Engineering a nanobody against a hemerythrin-like protein

The target was a hemerythrin-like domain-containing protein from Rhodospirillales. The site was a largely helical surface, where nonpolar side chains lay among acidic and basic ones.

Target sequence: MNILWLPSFETGIADIDDDHRELVESVQEIEKNLAAGDIKKCSDLFHQFIEQAAHHFEKEEAFLDSIDFPRLQFHSAVHMRLLEMGKEALKIIETNLDQEAAKKCLEEMIYFLLEDVIKADAEFKSYAQKKGIF

Starting nanobody: QVQLVESGGGLVQAGGSLRLSCAASGSIGNFVFMGWYRQAPGKQRELVAVISNRGKTDYADSVEGRSTISSDNAKNTVYLQLSSLKPEDTAVYYCNAVEGPGSDLFYGKMYWGQGTQVTVSS

Predicted complex (target, then binder):
Amino acid sequence: MNILWLPSFETGIADIDDDHRELVESVQEIEKNLAAGDIKKCSDLFHQFIEQAAHHFEKEEAFLDSIDFPRLQFHSAVHMRLLEMGKEALKIIETNLDQEAAKKCLEEMIYFLLEDVIKADAEFKSYAQKKGIF
Amino acid sequence: QVQLVESGGGLVQAGGSLRLSCAASGSIGNFVFMGWYRQAPGKQRELVAVISNRGKTDYADSVEGRSTISSDNAKNTVYLQLSSLKPEDTAVYYCNAVEGPGSDLFYGKMYWGQGTQVTVSS
Repeated sequence: MNILWLPSFETGIADIDDDHRELVESVQEIEKNLAAGDIKKCSDLFHQFIEQAAHHFEKEEAFLDSIDFPRLQFHSAVHMRLLEMGKEALKIIETNLDQEAAKKCLEEMIYFLLEDVIKADAEFKSYAQKKGIF
Repeated sequence: QVQLVESGGGLVQAGGSLRLSCAASGSIGNFVFMGWYRQAPGKQRELVAVISNRGKTDYADSVEGRSTISSDNAKNTVYLQLSSLKPEDTAVYYCNAVEGPGSDLFYGKMYWGQGTQVTVSS
């Protein structure tokens, strides 16, 4: 599985888009190490990915708050659910360092990214355009 | 330990209504958010409605205009009123509560009920 950055993922907000690109790059690094069979490295990288995602969500929510985004609390609730899912997947990896656990963890990250990027793009991109922010 | 208990699910015909209740073992004002999720067979759990500790509400597009989330602090209970029910609303509905960030700076702790089944027949 090879995740690729698509133009449709862009929000038009450079700081947010940079974070999304960094998250995609982190998944690509995990894919590389899974192919190399370095499961311990994949576990460490996934732990770091969850921390990156948490920091990114905090930044994104601060931006959405600054533009008075009306659906901020719905967005924040979705972010908290996504982090919970990632934390659950991380527990599986940390208690069972094998190829299948690492693969499942990677699949959860892909879902994690698609949920955030696609849904966030549709909702707040439309709002930001209406407000003339970009 | 926080416990959330859902009730009010059941079988209902399309076009009908249900009121789901979620009773909490502690004060619901201590949570940043409370809300309802649902999970249909073979699908991911999705957020349906959320209410903040300040009473602000929001809804998924799929139930907008057909649902109302509310709270009663005296009873430590959050409600979800669903109306104009459709077969696609069939799912297990889960109550959810979120604490603010404690010593964990990245995210708050989430609590879940055991779920209540809603089945909408055509």

All structures and outcomes here came from computational prediction, and none from an assay. Residues are numbered sequentially along each chain, not by an antibody scheme.

In the starting model, the nanobody's CDR2 and nearby framework gathered around target R71, Q73 and F74, with binder D58 and D61 forming salt bridges to the arginine. CDR3 lay across target A54, M80, R81, L83, E84 and K87. Each step was made from, and compared with, the best design so far, called the reference.

Step 1, S52L in CDR2, was predicted to be damaging. The serine had only grazed target Q73. The leucine variant could not be placed on the target with confidence, so there were no new contacts to explain the loss.

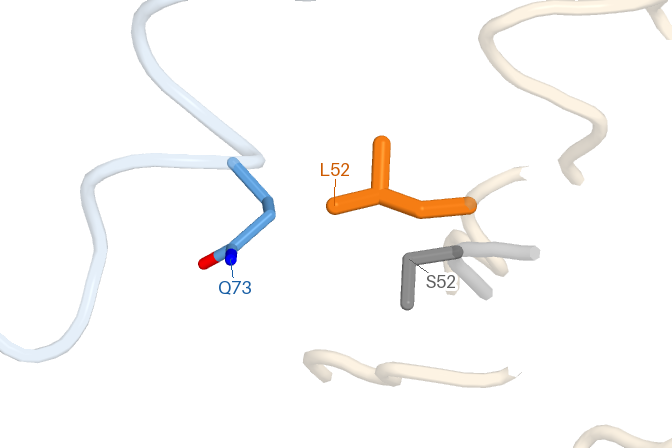
S52L beside target Q73, with the old side chain in gray, the new one in orange and the target residue in blue. In every panel, a dashed line is a polar contact in that particular model; the text counts only contacts that most of the models share.

Step 2 made the CDR2 change Y59L, which was predicted to be tolerated, with no real gain or loss. Both residues hydrogen-bonded to target R71 through their backbone, which probably explains why the ring was dispensable. The starting design remained the reference.

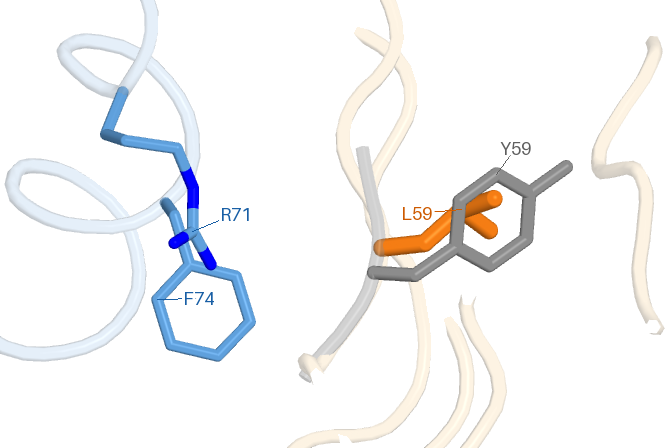
Y59L with target R71 and F74.

In step 3, D104S in CDR3 was predicted to be strongly advantageous. The aspartate had made no steady contact, whereas the serine hydrogen-bonded to target E58. Neighbouring binder L105 gained packing against target F57 and E58 and a backbone hydrogen bond to E58, while binder Y107 left target M80 and L83. Removing a negative charge plausibly let the loop settle against the glutamate. This design became the reference.

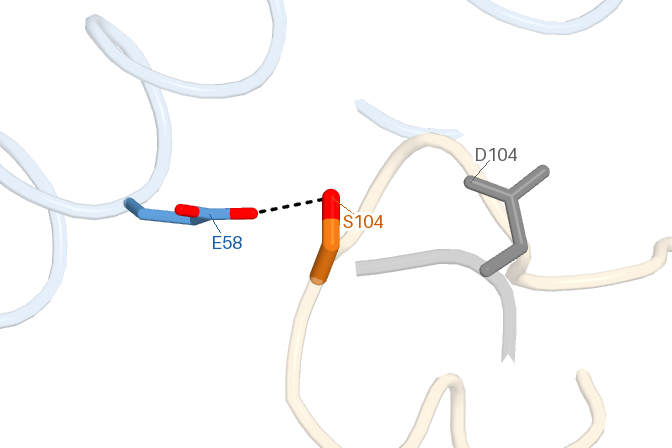
D104S near target E58, with the old binder laid onto the new pose.

F106A, the CDR3 change in step 4, was predicted to be damaging. In the reference, the phenylalanine rested against target I50, E51 and K87, and its backbone hydrogen-bonded to K87. Alanine kept none of this. Binder S104 and L105 also lost their hydrogen bonds to target E58, suggesting that the large ring helped hold the adjoining loop in place. The change was discarded.

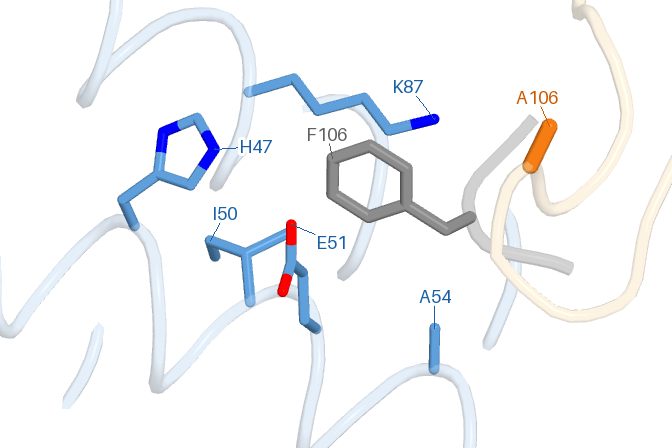
F106A with target H47, I50, E51, A54 and K87.

Step 5 combined CDR1 and CDR3 changes in F33N/P101L/G108F and was predicted to be advantageous. Binder G108 had offered a backbone hydrogen bond to target K87; the phenylalanine instead spread across target M80, L83, E84 and K87. Binder F33 had leaned on target S76, while N33 only brushed Q73 and A77, and binder V50 gained packing against target A77. Position 101 had no steady contact before or after. Covering the nonpolar patch at target M80 and L83 was a likely source of the gain, although no change was tested alone. All three were carried forward.

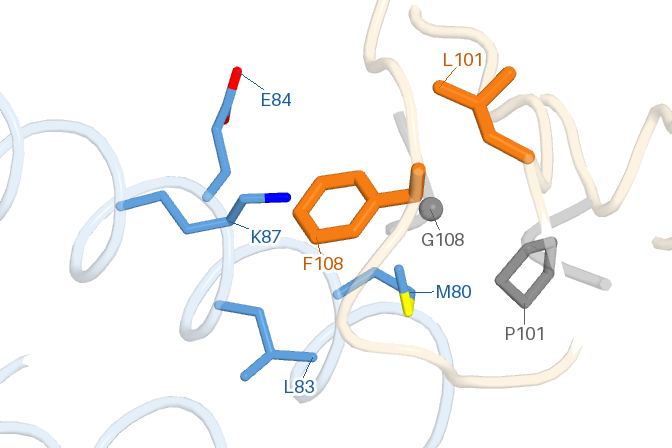
G108F and P101L with target M80, L83, E84 and K87.

For step 6, S104D/L105G/F106S in CDR3, the predicted effect was damaging. Restoring the aspartate removed the hydrogen bond to target E58. Glycine gave up the leucine's packing against target F57, E58 and M80, and serine lost the ring's contacts with I50 and E51. Binder F108 also slipped from target E84 and K87. The loop appeared to have lost polar and nonpolar support together, and the reference stood.

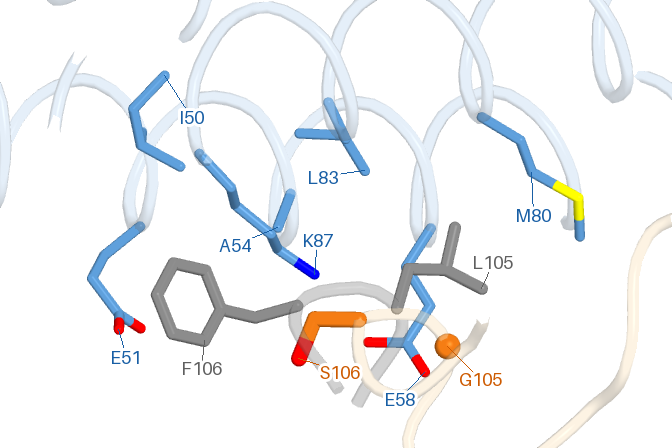
F106S and L105G with target I50, E51, E58, M80 and nearby residues.

Step 7, V32K/G100L/S103D, was predicted to be advantageous. In CDR1, V32 had lacked any steady contact, but the lysine formed a salt bridge with target E61, hydrogen-bonded to S76 and lay against M80. Lysine suits such a mixed surface because its charged tip sits on a long hydrocarbon stem. In CDR3, L100 came into light contact with target M80, D103 skimmed target E58 as the serine had, and F106 gained packing against target H47. The contacts pointed to K32 as the main contributor without isolating it. All three changes entered the reference.

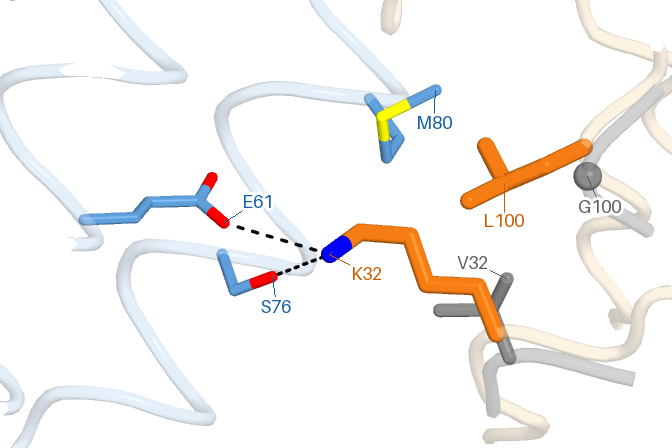
V32K and G100L with target E61, S76 and M80.

N33D/D58E/F108P altered all three CDRs in step 8 and was predicted to be severely damaging. In the reference, binder D58 paired with target R71 and lay against F74, binder F108 covered the patch around target M80, and binder N33 was marginal. The variant had no reliable docked arrangement, so the damage could not be traced to a particular contact. It was set aside.

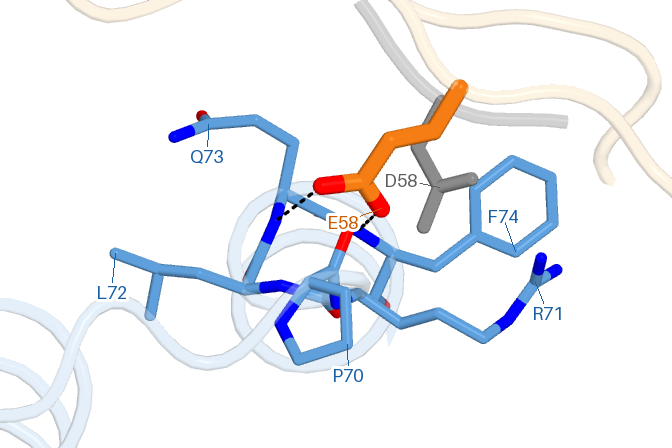
D58E with target P70, R71, L72, Q73 and F74.

Step 9 introduced S104H/F106H/F108M into CDR3, a set predicted to be damaging. Binder H104 still hydrogen-bonded to target E58. However, H106 retained only the backbone bond to target K87, and M108 held target L83 and E84 but not M80 or K87. Binder K32 also lost its bonds to target E61 and S76. A smaller polar ring and a flexible chain probably covered the surface less well than the phenylalanines, which were retained.

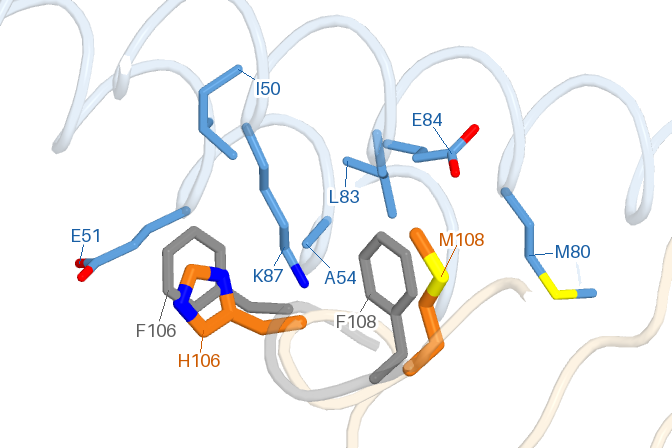
F106H and F108M with target I50, E51, A54, M80, L83, E84 and K87.

The CDR2 changes of step 10, S52N/D58S/Y59F, were predicted to be tolerated, leaving the reference in place. Binder N52 sat more closely against target Q73 than serine had, and F59 preserved the backbone bond to target R71. Binder S58 lost the salt bridge to that arginine but hydrogen-bonded to the backbone of target P70 and F74. The new contacts may have offset the missing charge pair.

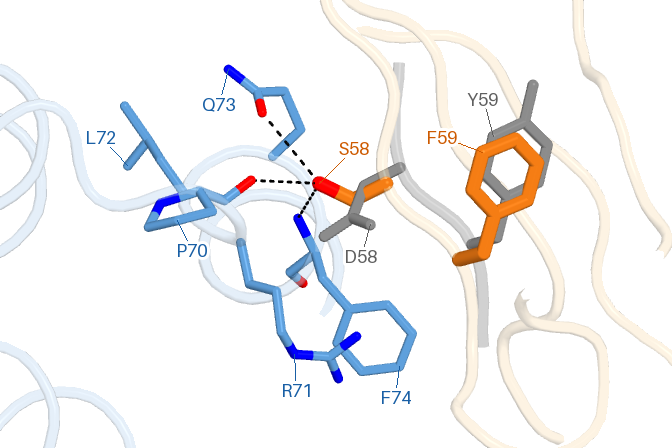
D58S and Y59F with target P70, R71, L72, Q73 and F74.

Step 11, K56P/Y59W/S104K, was predicted to be tolerated but brought no gain and was not adopted. In CDR2, proline kept the lysine's packing against target Q73, and tryptophan kept the backbone bond to R71. In CDR3, K104 lost the hydrogen bond to target E58, while framework W112 gained packing against target E84. This suggested that the benefit in step 3 owed more to removing aspartate than to the serine's own bond.

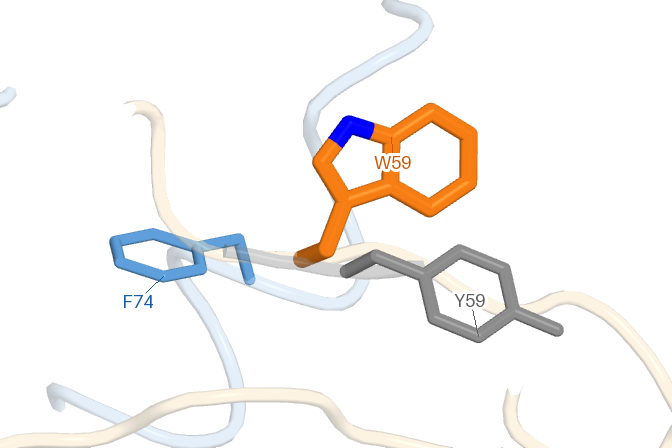
Y59W beside target F74.

In step 12, Y107N in CDR3 was predicted to be tolerated, with essentially no effect. Tyrosine and asparagine each made only glancing contact with target K87, so there was apparently little to lose. The reference was unchanged.

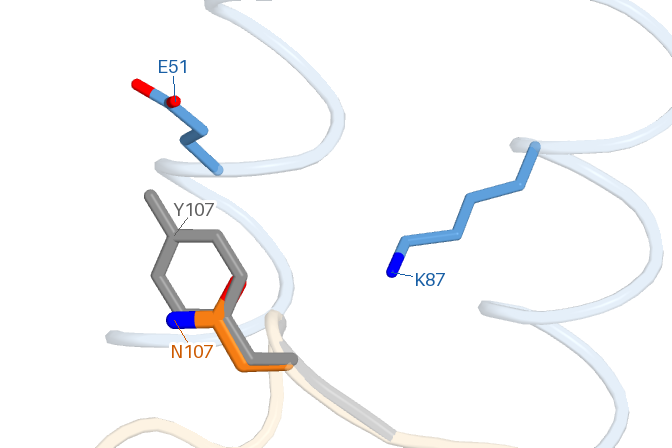
Y107N with target E51 and K87.

Step 13 brought S52T/S104P/F108I, and the combination was predicted to be damaging. Binder T52 moved against target Q73, and binder D58 gained hydrogen bonds to the target backbone. But P104 lost the bond to target E58, and I108 kept only M80 of the ring's packing partners, adding a backbone bond to target K87. Binder K32 again lost its bonds to target E61 and S76. The extra CDR2 contacts seemingly could not repay these losses, and the changes were dropped.

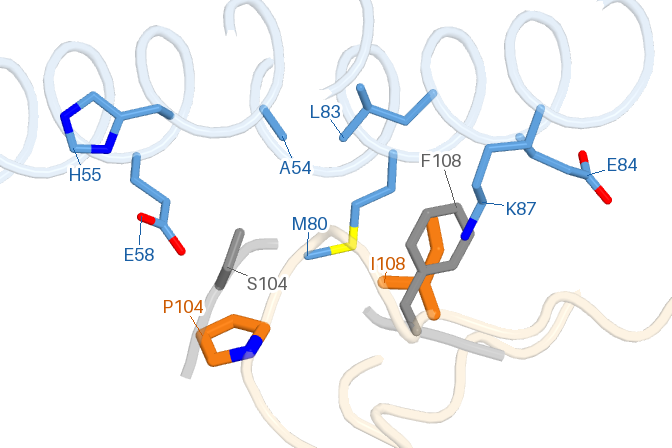
F108I and S104P with target E58, M80, L83, E84, K87 and nearby residues.

G29S/L105R/Y107G, in step 14, was predicted to be damaging. Binder R105 stayed against target E58 and M80 and reached A54, but lost the leucine's contact with F57. It formed a salt bridge with target E61 while binder K32 lost its own, so the two cations may have competed for one partner. The hydrogen bonds from binder positions 104 and 105 to target E58 also disappeared. Positions 29 in CDR1 and 107 in CDR3 had little or no contact in either form. The reference was kept.

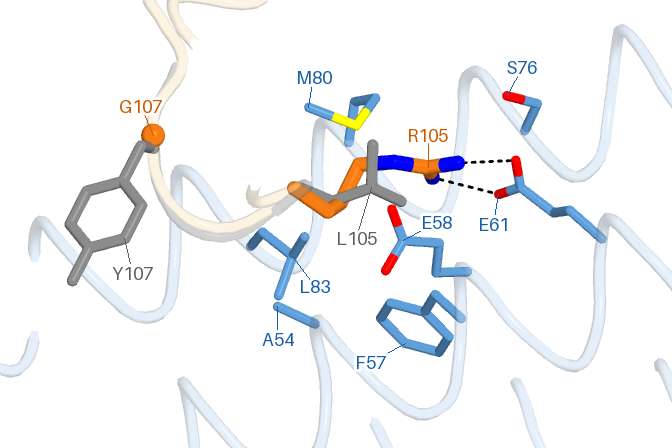
L105R and Y107G with target A54, F57, E58, E61, M80 and nearby residues.

Step 15, T57L/F108M/M110R, was predicted to be severely damaging. In CDR2, L57 lost the threonine's faint contact with target Q73. In CDR3, M108 exchanged packing against target K87 for a backbone bond, and R110 added a salt bridge to target E84 while keeping the methionine's packing. Binder R54 and K56 gained salt bridges to target D65, but binder L47 and V50 left target A77, and binder W112 left target R81. The nanobody may have shifted at the expense of packing, though the contacts did not explain the size of the loss.

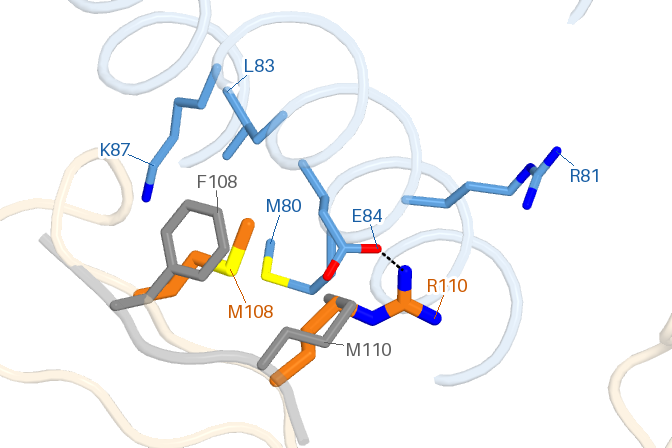
F108M and M110R with target M80, R81, L83, E84 and K87.

The best design was therefore the reference from step 7, carrying V32K/F33N/G100L/P101L/S103D/D104S/G108F. Its interface was modelled with confidence and was predicted to be far better than that of the starting nanobody.

Final nanobody: QVQLVESGGGLVQAGGSLRLSCAASGSIGNFKNMGWYRQAPGKQRELVAVISNRGKTDYADSVEGRSTISSDNAKNTVYLQLSSLKPEDTAVYYCNAVELLGDSLFYFKMYWGQGTQVTVSS

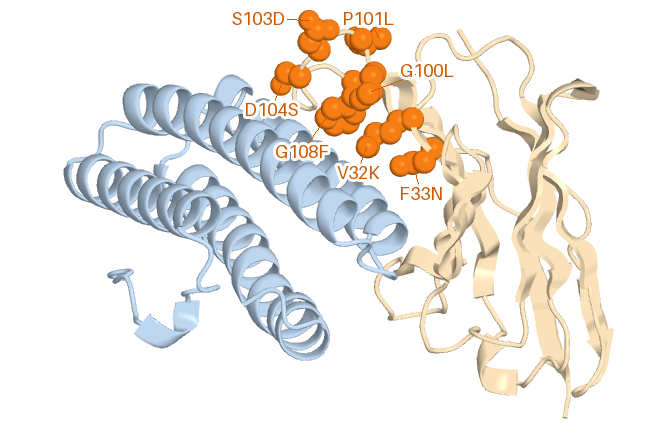
The final complex, with the target in pale blue, the binder in pale orange and side chains that differ from the start as orange spheres.

For this target, the predictions favored a CDR3 that laid large nonpolar side chains across the helices: L105 on target F57 and M80, F106 on target H47, I50, E51 and K87, and F108 on target M80, L83, E84 and K87. They also favored a CDR1 lysine at position 32 reaching target E61. Of these, only F106 was tested alone. Binder L47 and V50 against target A77, M110 against target M80, and W112 against target R81 extended the packing, while binder D58 and D61 paired with target R71. Binder positions 59 and 107 were permissive, and serine could replace D58 in one combination.

The clearest thing to avoid was aspartate at binder position 104, facing target E58, where serine was favored and lysine was tolerated in combination. Leucine at 52 was also disfavored, as was every variant that replaced L105, F106 or F108. Designs that gained salt bridges while giving up established packing were predicted to be worse.